A strand leucine, touched by two different helices of the starting binder, marks this site on the phosphatidylglycerol/phosphatidylinositol transfer protein of Mycosarcoma maydis. The binder is a 68-residue minibinder whose third helix lies against a largely nonpolar surface.

Target sequence: WEPTPGQGWQWSSCGTGDEVVNVESIVVSPDPPVPGQNLTVRAKGTVKDEVSDGTFADVIVKLGLIRLLARRFDVCEQARESNADLQCPLSAGEYELEHTVALPREIPPGKFNVHITGENQDGSNLLCLDLSIQFGFRR

Starting binder: STDEEIEALLEEFEQAADPEEDFEETKRRLEALADELEGEDAEGRRRFYRALFYAAFAMGQIVFSLFA

Computed backbone of the complex, before any changes:
């Protein structure tokens, strides 16, 4: 495992290994993330089969025990809306991705958990990830 | 008004809530956390819920960086 650097950022796979997307690493900068600052996310993974229109991800966001968001995203549509570097159709291969997110200054302190699943356009399992982001108090 | 904004944000969270959970209890927990962190007035609650909504949205953007 990676050292636990004060519980600011953690990720793990919850998959069985047969998913279309196998995430190998997710690194963030700064680590731990800081409210009000840009957060750069770098991910590495392997895509085993083409990902194209019809693929979706189901995302659940919690703060502590409180479920804040449960939403299905069209992966290819979201990539277009976000002006992502990679776009559908995405061929099988190895990928390294980098994206920067602007964090709001006023983030409630607590542990945010993100659970991500999905299905590829042919109905096969897309991925299973658990992310954890801890924010401290800010006053 | 501040009350109307709070109600709109709570409706967004209710739509996201786990249907197996009591949303009224979830509301109480959110209100208690807002009061602890931002103060017991309506403006403090509005700041808390607005920040929470944008934090959840930022988490979604992080998710999509994993596909791009």
């Amino acid at each position: 495992w990676e050292p636990t650097p004060g519980q600011g950022w953690q990720w793990s796979s919850c998959g069985t290994g047969d998913e279309v997307v196998n995430v190998e690493s997710i690194v963030v900068s700064p680590d731990p993330p800081v409210p009000g600052q840009n957060l750069t996310v770098r991910a590495k993974g392997t895509v085993k089969d083409e990902v194209s229109d019809g693929t979706f991800a189901d995302v659940i966001v919690k703060l502590g025990l409180i479920r804040l968001l449960a939403r299905r995203f069209d992966v290819c549509e979201q990539a277009r809306e976000s002006n992502a570097d990679l776009q559908c159709p995405l061929s099988a291969g190895e990928y390294e991705l980098e994206h920067t997110v602007a964090l709001p200054r006023e983030i409630p302190p607590g542990k945010f958990n993100v659970h991500i699943t999905g299905e590829n356009q042919d109905g096969s399992n897309l991925l299973c990830l658990d992310l954890s982001i801890q924010f401290g108090f800010r006053r | 008004s501040t009350d109307e904004e709070i109600e709109a944000l709570l409706e967004e969270f209710e739509q996201a809530a786990d249907p197996e959970e009591d949303f009224e209890e979830t509301k109480r927990r959110l209100e208690a956390l807002a009061d602890e962190l931002e103060g017991e007035d309506a403006e403090g609650r509005r700041r808390f819920y607005r920040a929470l909504f944008y934090a959840a949205f930022a988490m979604g953007q992080i998710v999509f960086s994993l596909f791009a």

All structures and changes in binding described here are computed predictions, not measurements. Each mutant is built on and compared with the template, meaning the best design so far. Substitutions are always in the binder.

F13V shortens a helix 1 side chain that rests on that leucine, target L68. The predicted verdict is a loss. The mutant cannot be placed reliably on the target, but valine plausibly lacks the reach to cover L68 as the ring does.

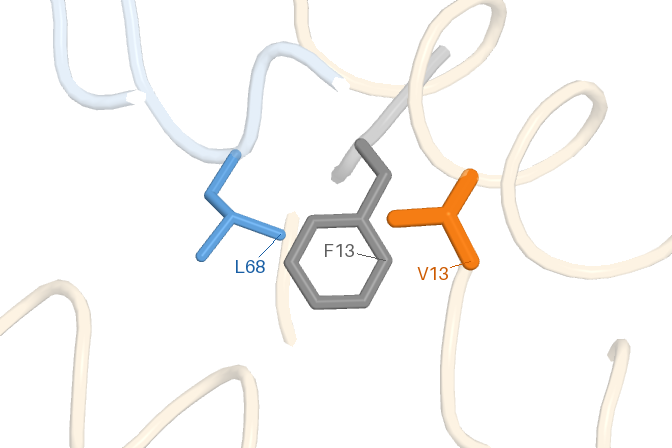
F13V is shown beside target L68, with the old side chain gray, the new one orange and the target residue blue. These views use one predicted model apiece and draw its polar contacts as dashes; some don't hold up in repeat predictions, and the text doesn't count them.

Y54L+Q61L alters helix 3, where Y54 touches target P104 and Q61 touches target V101. With this pair, the modelled binder may well bind less avidly. No dependable pose emerges, and the cost could come from losing the aromatic ring, the polar amide or both.

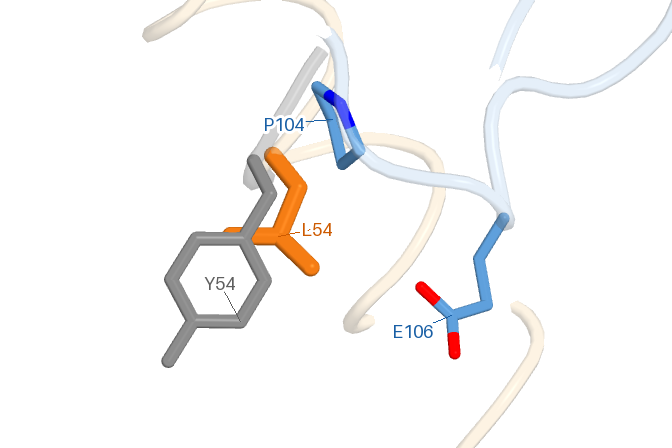
Y54L is shown with target P104 and E106.

A68V enlarges the binder's C-terminal residue, whose backbone hydrogen-bonds to that of target L86. With valine in place, the binder is predicted to underperform the template, though with some doubt. Its contacts are unresolved; a branched side chain may hinder the close approach of the two backbones.

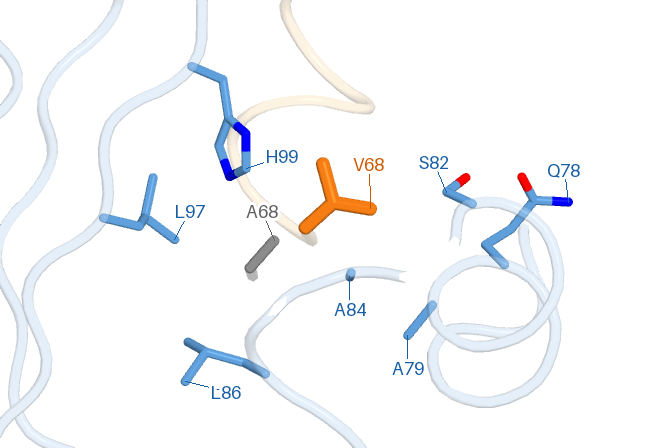
A68V is shown among target residues including A84, L86 and H99.

A16V+D18R changes the loop after helix 1. Binder A16 touches target L69 and hydrogen-bonds through its backbone to target R67, which D18 only grazes. The computed verdict is neutral. V16 now forms a backbone hydrogen bond with target A70, and R18 rests on A70 close to target R72. Elsewhere, binder E36 gains a salt bridge to target R139. Repulsion between R18 and R72 may offset the additions, and neither substitution is kept.

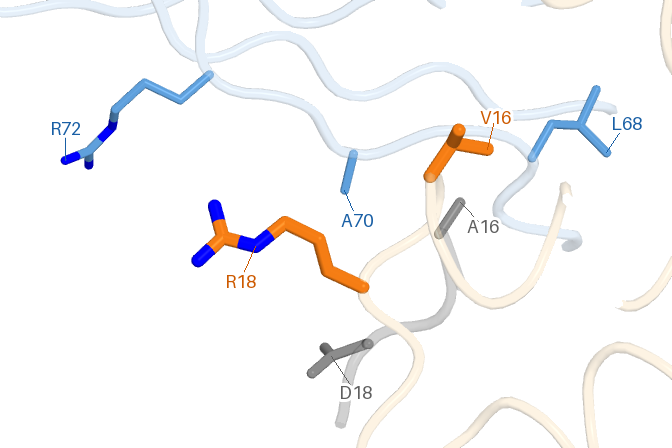
A16V+D18R is shown with target L68, A70 and R72, the old binder overlaid on the new pose.

E14N replaces a helix 1 glutamate that has no lasting contact with the target. With asparagine, the binder may well bind more avidly, according to the prediction. N14 hydrogen-bonds to the backbone of target L68 and lies against L69, while binder I62 picks up target I133. A short, neutral amide probably suits this strand better than a longer, charged side chain. The mutant becomes the template.

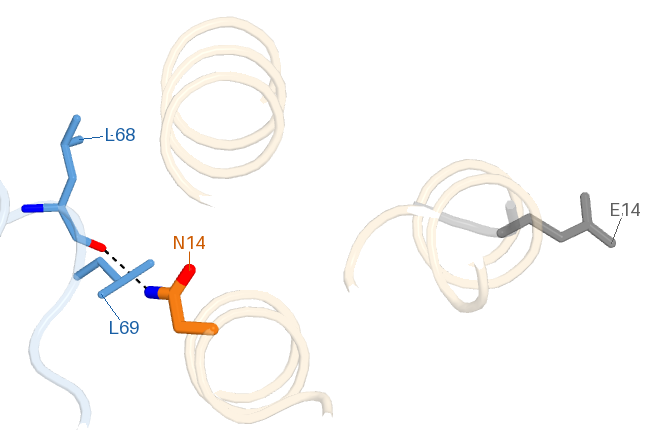
E14N is shown with target L68 and L69, the old binder overlaid on the new pose.

A58I+S65F enlarges two small helix 3 residues: A58 sits against target P104 and I107, and S65 against target H99. With both in place, the modelled binder appears to fall far short of the template. Its position on the target is uncertain. Crowding is a reasonable explanation, but either substitution could be responsible.

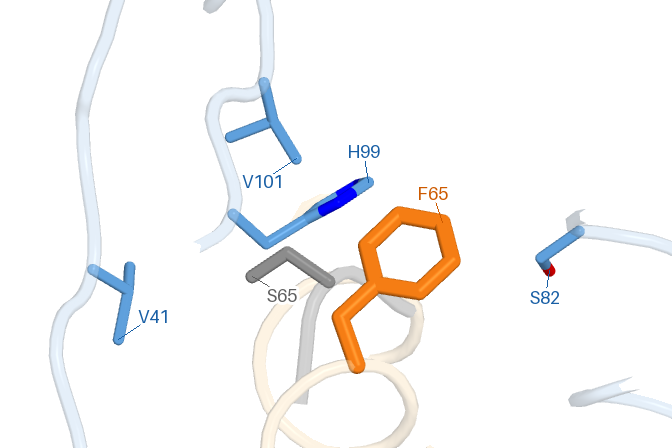
S65F is shown with target V41, S82, H99 and V101.

A17P+D18N alters the loop where A17 brushes target R71 and Q78 and D18 now has no steady partner. The predicted verdict is a slight gain. P17 remains only lightly engaged, while N18 hydrogen-bonds to target E81. The backbone of binder N14 gains a bond to target R71, although binder Q15 loses one to target A70. Proline may stiffen the loop, and asparagine removes a negative charge near E81, but their effects cannot be separated. Both join the template.

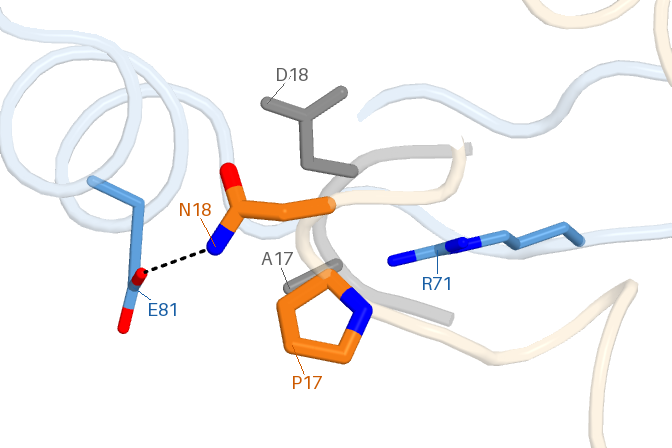
A17P+D18N is shown with target R71 and E81.

G60L adds a side chain at a helix 3 position that makes no consistent target contact. With leucine there, the binder is expected to bind far more avidly. L60 settles against target L69. Binder Q15, L52 and S65 regain contacts with target A70, L68 and H99, respectively, while a few others lapse, including the bond from binder N14 to target L68. Leucine probably fills a nonpolar gap, and it also favors a helix more than glycine does. G60L is carried forward.

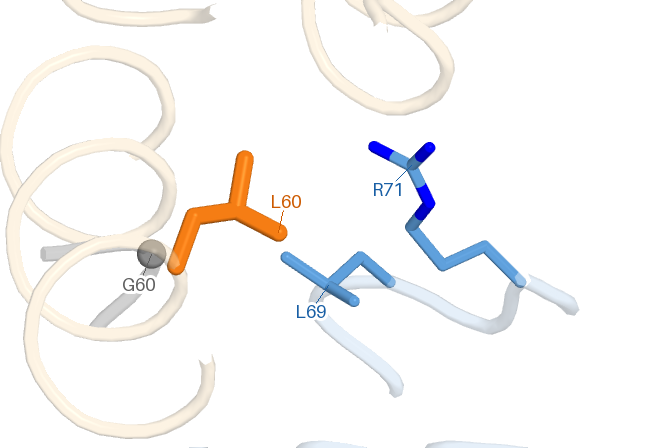
G60L is shown with target L69 and R71.

F64H exchanges a helix 3 ring lying against target F73 and Q78 for a more polar one. With histidine in place, the binder appears to match the template in predicted binding. H64 stays against F73 and hydrogen-bonds to target R71 and Q78. These bonds may only repay the cost of burying a polar ring, and the template retains F64.

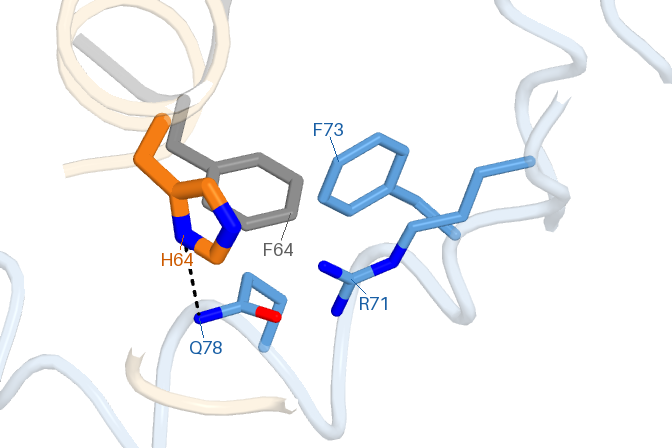
F64H is shown with target R71, F73 and Q78.

F48R puts a charge on helix 3 where the phenylalanine only skims target I66. The computed verdict is neutral. R48 finds no stable partner on the target, which suggests that the position is peripheral. The template is unchanged.

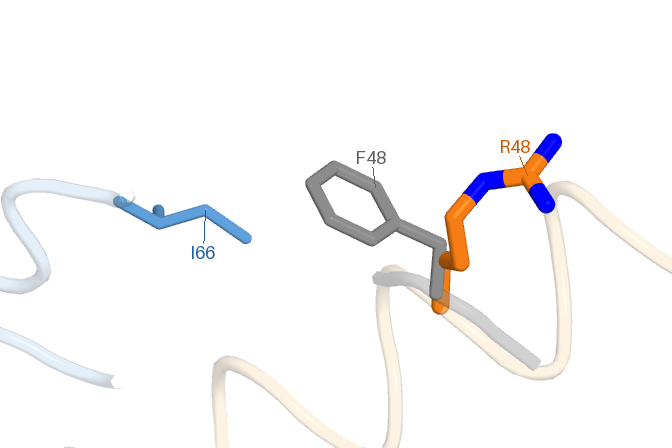
F48R is shown with target I66.

N14Q+Q61L replaces two amides. Binder N14 touches target L69 and bonds through its backbone to target R71, while Q61 lies against target V101. With this pair, the modelled binder may well bind far less avidly. No trustworthy pose is obtained. Glutamine may be too long at position 14, but Q61L also occurs in the unfavorable Y54L+Q61L, and neither substitution is tested alone.

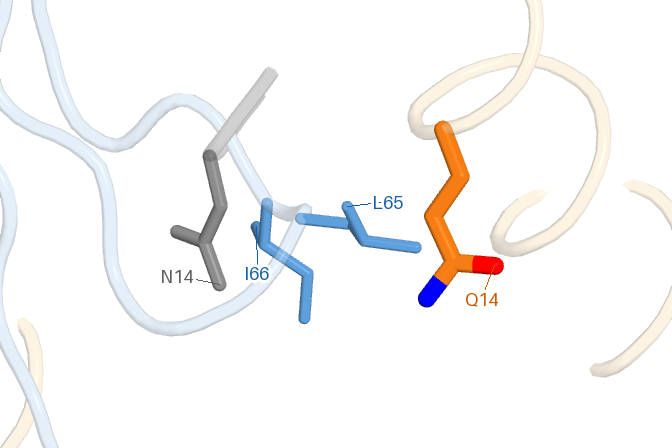
N14Q is shown with target L65 and I66, the old binder overlaid on the new pose.

A56W introduces a large ring on helix 3, where alanine lightly touches target L68 and L69. With tryptophan in place, the binder is predicted to underperform the template by a wide margin. W56 rests on L68 and hydrogen-bonds to its backbone, but binder L52 loses L68 and binder Q15 loses its bonds to target A70 and R71. The ring seems to win its contacts by displacing more useful ones.

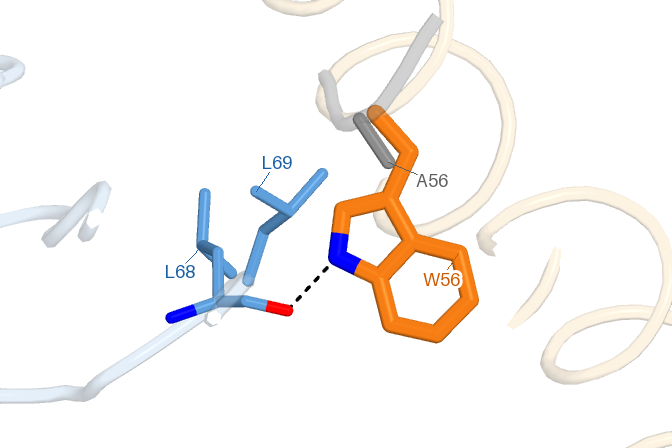
A56W is shown with target L68 and L69.

F48R+A58T changes both F48, in glancing contact with target I66, and A58, seated against target P104 and I107. The predicted verdict is a slight loss. R48 again has no steady partner, T58 keeps the alanine's contacts, and binder F67 loses target L127. Because F48R alone is neutral, A58T is the likelier cause, perhaps because a branched, polar side chain fits this nonpolar spot less well.

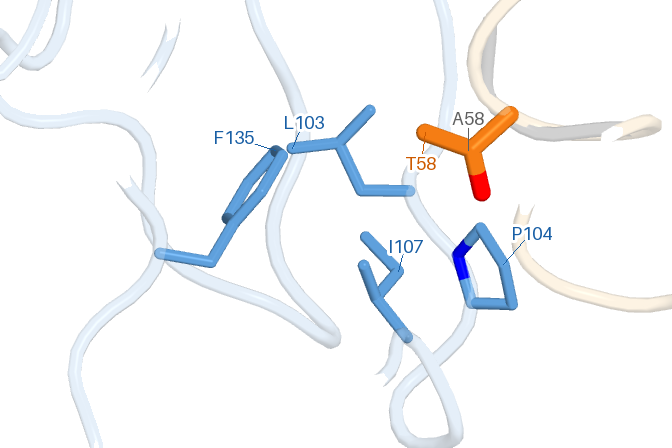
A58T is shown with target L103, P104, I107 and F135.

Q15W+A55L adds bulk on two helices. Binder Q15 hydrogen-bonds with target A70 and R71, and A55 nestles among target L68, P108 and F112. With these substitutions, the binder is expected to bind far less avidly. The new contacts cannot be assigned. Tryptophan removes the amide that bonds to the A70 backbone and leucine may overfill the alanine's niche, so either could account for the result.

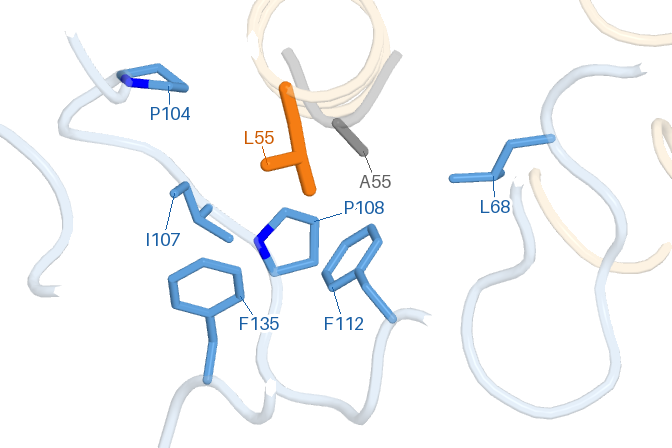
A55L is shown among target residues including L68, P108 and F112.

The best design in the series is E14N+A17P+D18N+G60L. It ranks far above the starting binder in predicted binding, and its interface is modelled with confidence.

Final binder: STDEEIEALLEEFNQAPNPEEDFEETKRRLEALADELEGEDAEGRRRFYRALFYAAFAMLQIVFSLFA

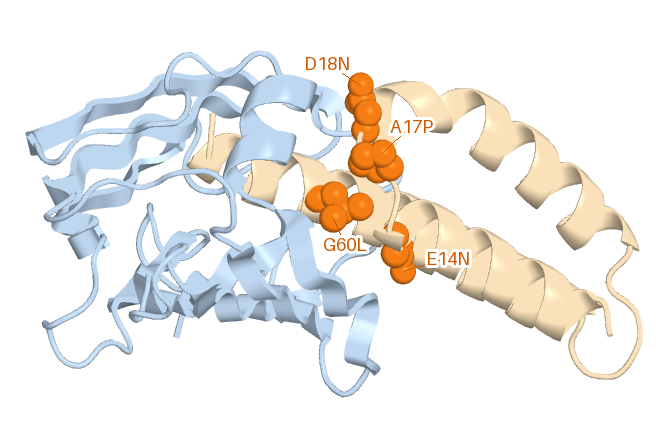
The whole final complex is shown with the target pale blue, the binder pale orange and the side chains that differ from the start as orange spheres.

Against this target, the predictions favor a helix with a long nonpolar face. Binder M59, I62, V63, L66 and F67 cover hydrophobic strand residues, and leucine at position 60, the most favorable substitution, extends that face to target L69. Position 64 accepts either phenylalanine or histidine against target F73, and position 48 tolerates a charge. Alongside this helix, the predictions favor a large ring at position 13, as judged in the starting binder, and polar contacts with the target strand from L68 to R71, supplied by binder N14 and Q15. The P17 and N18 pair adds a little near target Q78 and E81.

They disfavor bulk where the binder already sits close to the target. Alanine is preferred to tryptophan at position 56, and probably to branched residues at 58 and 68. Keeping A55 and S65 small and retaining Y54 and Q61 also looks prudent, although that evidence comes only from paired substitutions.